# Substitutions in a minibinder against an ImmA/IrrE family metallo-endopeptidase

The target is an ImmA/IrrE family metallo-endopeptidase from Lentilactobacillus hilgardii, possibly just one domain of it. The site spans strands, loops and neighbouring helices, where a 71-residue minibinder docks.

Target sequence: MNVLEDLERKYPELHFEICHLPCQLKGLTDGNYIYLSDTLDPKTLLQTAYEEVEHALLTAGDILDTKDIGNKKQEVKARDRGHQKLITLDGLIYCANHWFSADETADHFGVTVEYLYQALGIWRQKKGLEFNWDSYHFDLSQSYDIKIKRYD

Starting binder: MIKAIEDKQGIIVYVDENNNLVGGFDPKKKIGVLMLPGREKVINVESEEEMEELLRFVLRAKREYRKKLAQ

Co-folded model of the target and the binder:
Amino acid sequence: MNVLEDLERKYPELHFEICHLPCQLKGLTDGNYIYLSDTLDPKTLLQTAYEEVEHALLTAGDILDTKDIGNKKQEVKARDRGHQKLITLDGLIYCANHWFSADETADHFGVTVEYLYQALGIWRQKKGLEFNWDSYHFDLSQSYDIKIKRYD
Amino acid sequence: MIKAIEDKQGIIVYVDENNNLVGGFDPKKKIGVLMLPGREKVINVESEEEMEELLRFVLRAKREYRKKLAQ
């Protein structure tokens, strides 16, 4: 299965190419063109693709936000948005409802466990240690333990 | 065509045929900067040869895209 199929459907205006990239680059976004290294395993390819898509959206979308953001903040924003769009709150609910371990959760999303934990850290920064979303209570206060319970 | 210009600090600046800045390379720090639409990308680069390879890749990719639009 092509790991980029969902991204290609969601963003038909973006052009993806898997090819040799110089300088050991994993990915490179130039306007609407996203180049991804042909040396990446499927998990790294998916993770990199989601980040590179965010670079394309930032430069093509909200010009006011882009103009006010320096290059380092743009990189962090693209990284954070890529993590959140790949590791969705709906997907975390699905995994919790199926009693998945951390390893099983990471496999469900097609990512490494390390990437999953990074995404949880980003959700903590954006939403807090505990929060309610879509009739579920999220407790992300423990670094290695994802607790999601229906509260209604 | 990419033209390389070394400044007094030893930083190499790359411009295109219209003198638009396309990148830079600090050979002491081994840091390259690639000018992209709406941003700059900072890249670890080992040599001028690697930086020039990256710049050639970007320019070739843009030419291939323009050919597809022109049909």

All structures and binding effects here are computed, and none has been measured.

The binder's helix lies along the target's Cys19, Leu21, Pro22, Cys23, Tyr33 and Tyr35, while its fourth and fifth strands cover Leu25 and Leu28 and reach Asn71 and Glu75. Each variant is built on and compared with the working design, the best so far. Substituted residues are always the binder's, and their contact partners the target's.

## Tyr65→Met

Tyr65, on the binder's helix, rests against the target's Tyr33. With methionine there, predicted binding is essentially unchanged. Met65 keeps that contact and reaches His15, so the ring seems dispensable. The working design retains tyrosine.

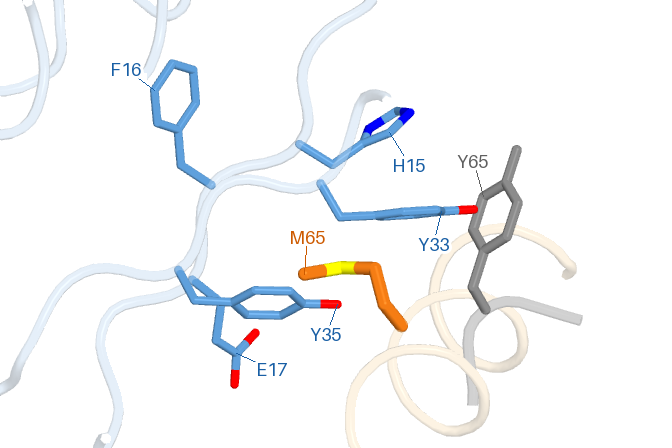
Tyr65→Met near the target's His15, Tyr33 and Tyr35, with the old side chain gray, the new one orange and target residues blue. Only one of the repeated predictions is pictured each time, with dashes for its possible hydrogen bonds; the text goes by what most predictions agree on, which may be fewer bonds.

## Phe57→Ser

Phe57 extends from the helix onto Cys19, Leu21, Pro22, Leu28 and Tyr35. Serine is predicted to diminish binding sharply. The model finds no reliable placement for the binder, probably because a small polar side chain leaves this hydrophobic patch uncovered.

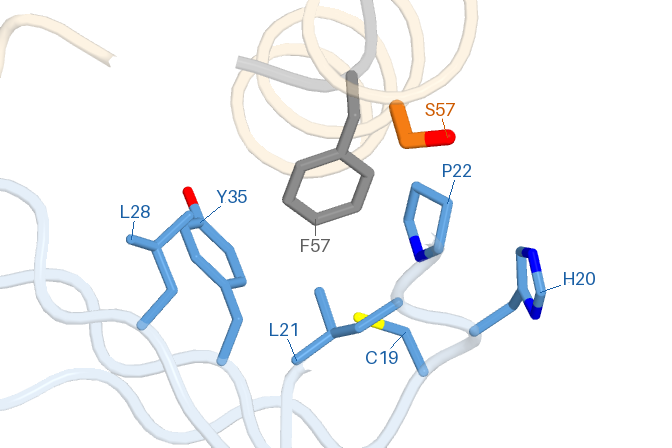
Phe57→Ser beside the target's Cys19, Leu21, Pro22, Leu28 and Tyr35.

## Leu54→Phe and Tyr65→Phe

Helix residue Leu54 sits on Pro22 and Cys23, and Tyr65 on Tyr33. Making both phenylalanine is expected to reduce affinity, and the docking becomes uncertain. Crowding at 54 is plausible, but the effects cannot be separated.

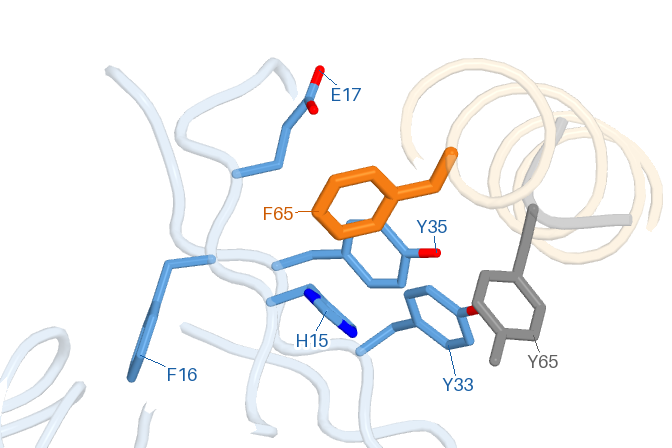
Tyr65→Phe near the target's His15, Tyr33 and Tyr35.

## Gly38→Asp and Arg39→Tyr

Loop residue Gly38 grazes Thr59, Thr66 and Gln74. Arg39, on the fifth strand, hydrogen-bonds to Thr29's backbone, leans on His55 and pairs with Glu75. This variant is far less likely to bind, by the model, and has no dependable pose. Losing a positive charge while adding a negative one probably suits the Glu75 region poorly, though either substitution could be responsible.

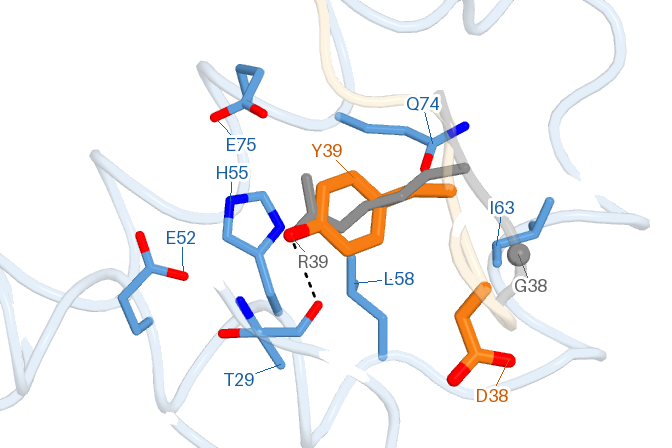
Gly38→Asp and Arg39→Tyr near the target's Thr29, His55, Gln74 and Glu75.

## Lys62→Asn

Lys62, on the helix, only brushes Asp30. Asparagine leaves expected affinity about level. Its contact is equally faint, suggesting the position contributes little in this design, and lysine stays.

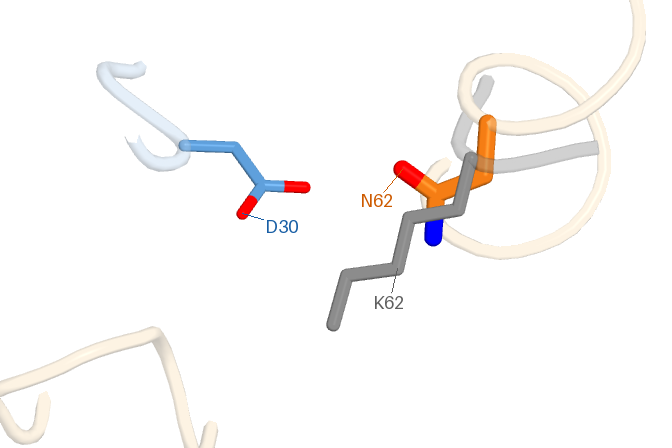
Lys62→Asn beside the target's Asp30.

## Phe57→Met

Methionine replaces the ring covering the patch from Cys19 to Tyr35. The substitution is predicted to diminish binding. Met57 holds only Leu21, and although the binder's Glu53 gains a hydrogen bond to His20 and its Leu54 reaches Leu25, these apparently cannot replace a broad aromatic face.

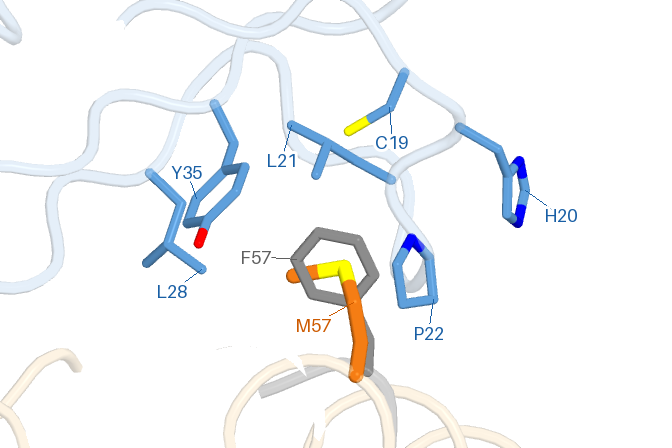
Phe57→Met beside the target's Cys19, Leu21, Pro22, Leu28 and Tyr35.

## Leu54→Tyr

Leu54, against Pro22 and Cys23, now changes alone. Tyrosine is expected to reduce affinity greatly, and no convincing complex emerges. Together with the earlier phenylalanine variant, this suggests there is little room for a ring.

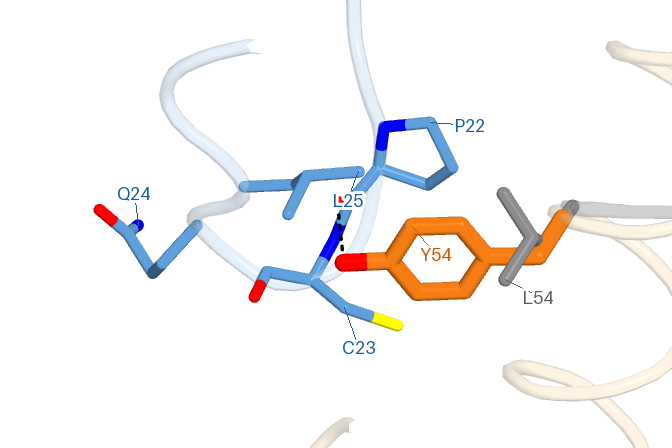
Leu54→Tyr beside the target's Pro22, Cys23 and Leu25.

## Glu40→Met and Phe57→Glu

Glu40, on the fifth strand, hydrogen-bonds through its backbone to Asn71, while Phe57 covers the hydrophobic patch. By the model, the double variant is much less likely to bind, and its position is unresolved. A carboxylate on that patch could be explanation enough, but Met40 may contribute.

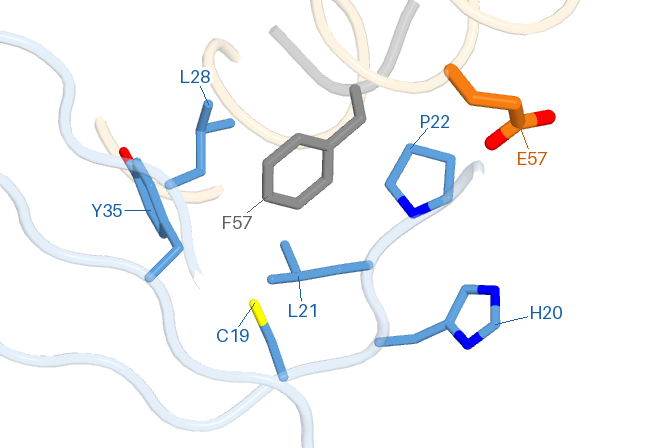
Phe57→Glu beside the target's Cys19, Leu21, Pro22, Leu28 and Tyr35.

## Tyr65→Arg

Arginine replaces the tyrosine resting on the target's Tyr33. This is predicted to boost binding, and the variant becomes the working design. Arg65 still lies against Tyr33, but adds a salt bridge to Asp30 and a hydrogen bond to Tyr35. Methionine offered packing alone, so the polar tip probably makes the difference.

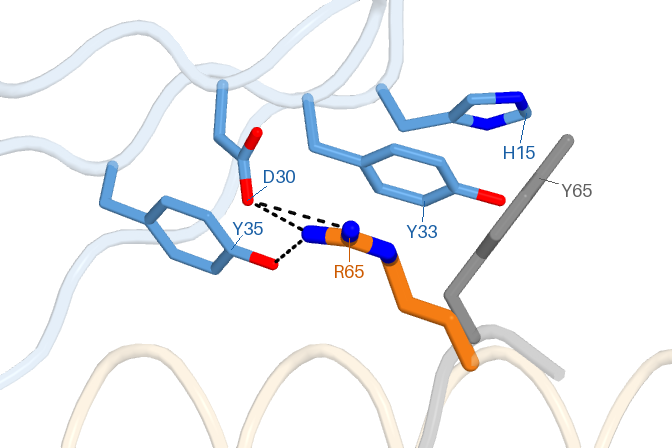
Tyr65→Arg among the target's Asp30, Tyr33 and Tyr35.

## Glu40→Lys and Lys62→Leu

Glu40 has its backbone bond to Asn71, and in the new working design Lys62 forms a salt bridge with Asp30. The pair is expected to reduce affinity severely, leaving no trustworthy pose. Leucine cannot keep the bridge, and lysine reverses the charge at 40; either could matter.

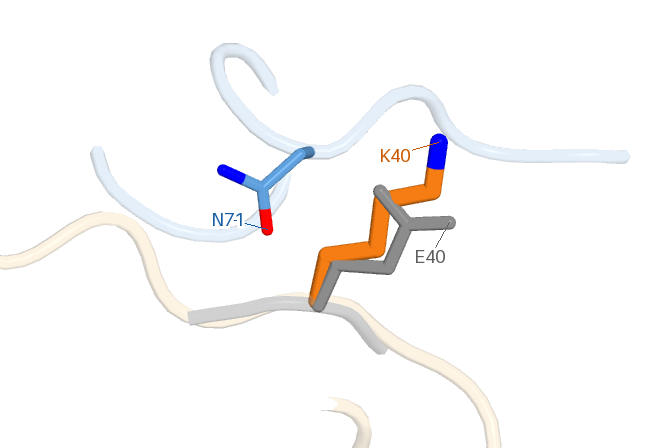
Glu40→Lys beside the target's Asn71.

## Val45→Ala and Ala61→Arg

Val45, on the fifth strand, skims Cys23, and helix residue Ala61 touches Tyr35. Together the substitutions are expected to enhance affinity, and both are carried forward. Arg61 keeps Tyr35 and forms a salt bridge with Glu17, while Ala45 remains marginal. The binder's Leu54 gains Leu25, and its Phe57 loses Leu28. The new charge pair is an attractive explanation, but neither substitution is tested alone.

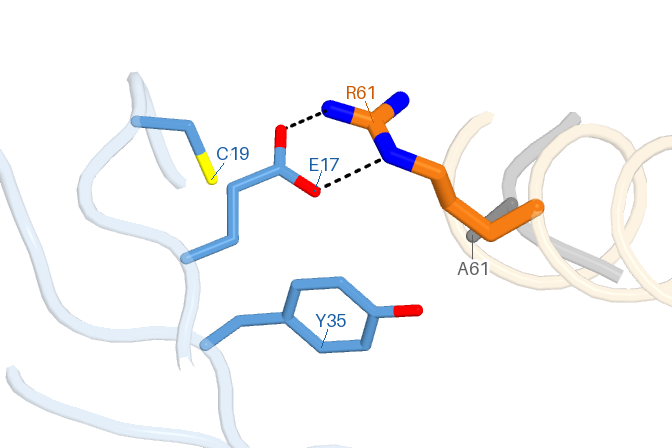
Ala61→Arg near the target's Glu17, Cys19 and Tyr35.

## Val33→Lys

The binder's Val33, on its fourth strand, has no persistent contact with the target. Lysine makes the design more likely to bind, by the model, and joins the working design. It makes no lasting contact either, so the contacts do not explain the gain.

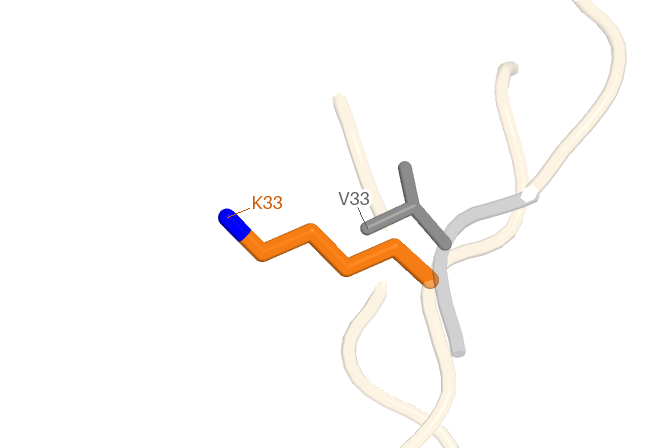
Val33→Lys, with no target residue close enough to draw.

## Arg39→Phe

Arg39, which engages Thr29, His55 and Glu75, changes on its own here. Phenylalanine is predicted to diminish binding drastically. The ring settles on Leu28 and Asp30 instead, while the binder's Leu34 and Leu36 lose their contacts there and its Lys41 takes over Glu75. Arginine's polar interactions appear to hold these strands in position.

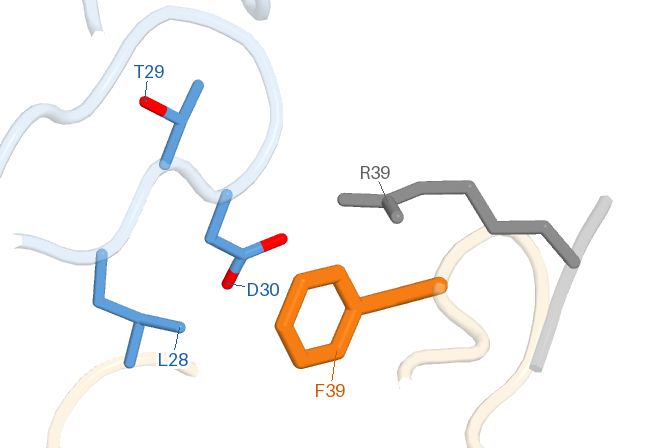
Arg39→Phe near the target's Leu28, Thr29 and Asp30, with the old binder superposed on the new pose.

## Ile43→Val

Ile43, on the fifth strand, lies against Cys23 and Leu25. Valine makes no appreciable difference to predicted binding. It keeps both partners, with small contact shifts elsewhere, so the shorter branch seems sufficient. Isoleucine stays.

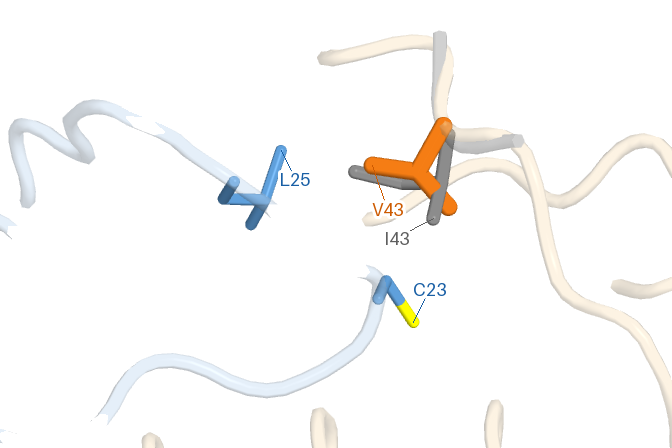
Ile43→Val beside the target's Cys23 and Leu25.

## Lys62→Arg

Lys62 pairs with Asp30. The arginine variant is about as likely to bind, by the model, and is not adopted. The salt bridge survives, suggesting either positive side chain serves.

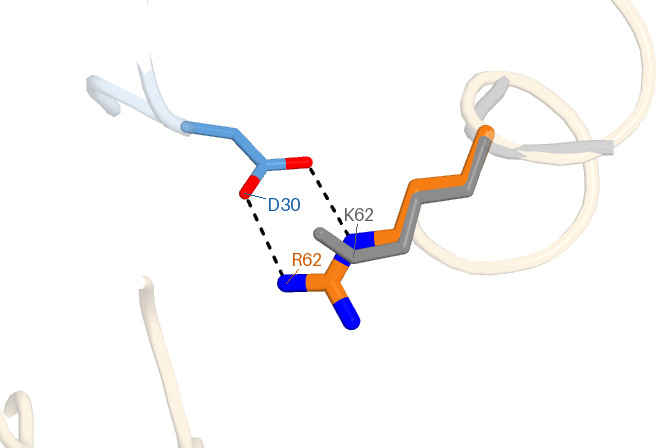
Lys62→Arg beside the target's Asp30.

## Glu50→Tyr

Helix residue Glu50 rests on Cys23. Tyrosine is expected to reduce affinity. It makes only glancing contact with Cys23, perhaps because the ring fits this loop poorly. The binder's Arg39 gains Thr59 and its Lys41 gains Leu25, apparently without compensating.

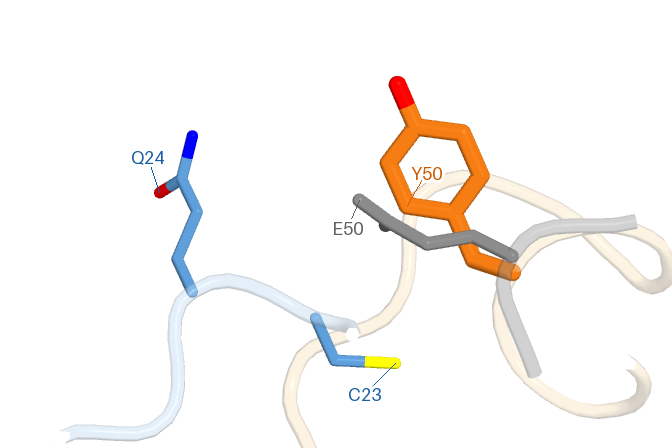
Glu50→Tyr beside the target's Cys23 and Gln24.

## Met51→Phe

Met51, next along the helix, scarcely reaches Cys23. Expected affinity holds steady with phenylalanine. The ring is just as peripheral, which probably explains the tolerance, and methionine is kept.

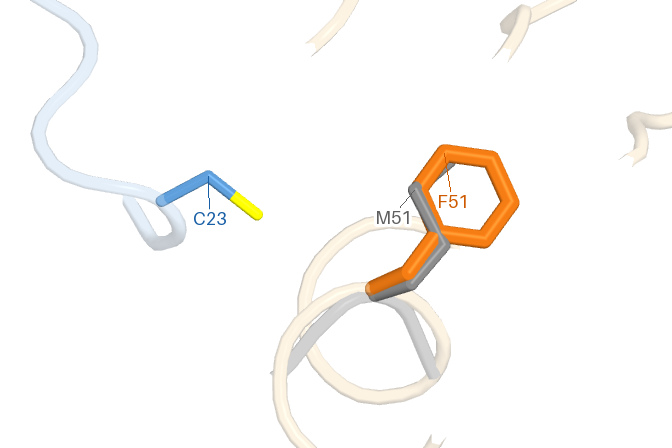
Met51→Phe near the target's Cys23.

## Ile2→Leu

Ile2, in the binder's N-terminal loop, has no regular target partner. Leucine neither boosts nor diminishes predicted binding noticeably. It also stays off the interface, and although the binder's Pro37 gains a backbone hydrogen bond to Thr59, the variant is not taken forward.

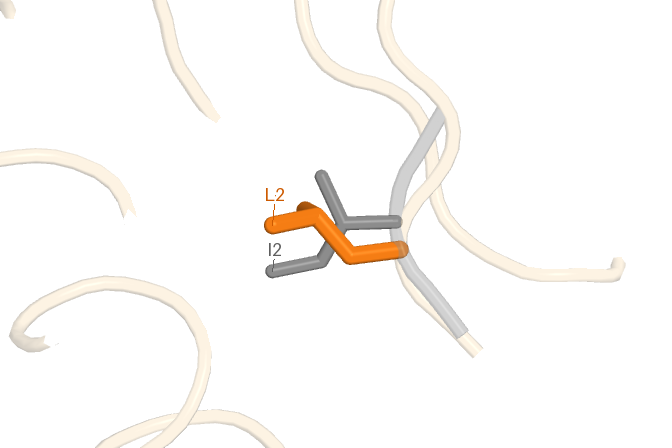
Ile2→Leu, with no target residue close enough to draw.

## What this target asks of a binder

The best design carries Val33→Lys, Val45→Ala, Ala61→Arg and Tyr65→Arg. By the model it is far more likely to bind than the starting design, and its interface is confidently placed.

Final binder: MIKAIEDKQGIIVYVDENNNLVGGFDPKKKIGKLMLPGREKVINAESEEEMEELLRFVLRRKRERRKKLAQ

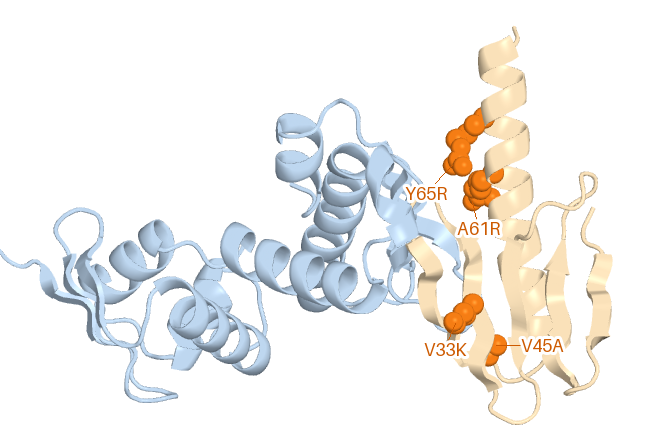
The final complex, with the target pale blue, the binder pale orange and side chains that differ from the start as orange spheres.

The predictions favor a hydrophobic centre flanked by positive charges. The centre needs the broad ring of the binder's Phe57 over the target's Cys19, Leu21, Pro22 and Tyr35, with Leu54 against the Pro22–Leu25 loop. The binder's Leu34 and Leu36 cover Leu28, and either isoleucine or valine suits position 43.

On one flank, the binder's Arg39 engages Thr29, His55 and Glu75, while the backbones of its Gly38 and Glu40 bond to Gln74 and Asn71. On the other, the model favors arginine at 65 and lysine or arginine at 62, both facing the target's Asp30. Arg61 opposite Glu17 is favored alongside Ala45, and lysine at binder position 33 helps for unclear reasons.

The predictions argue against smaller or polar side chains at 57, and against aromatic rings at 39, 50 or 54. Position 40 changes only in pairs, both unfavorable, so keeping glutamate there is the cautious choice.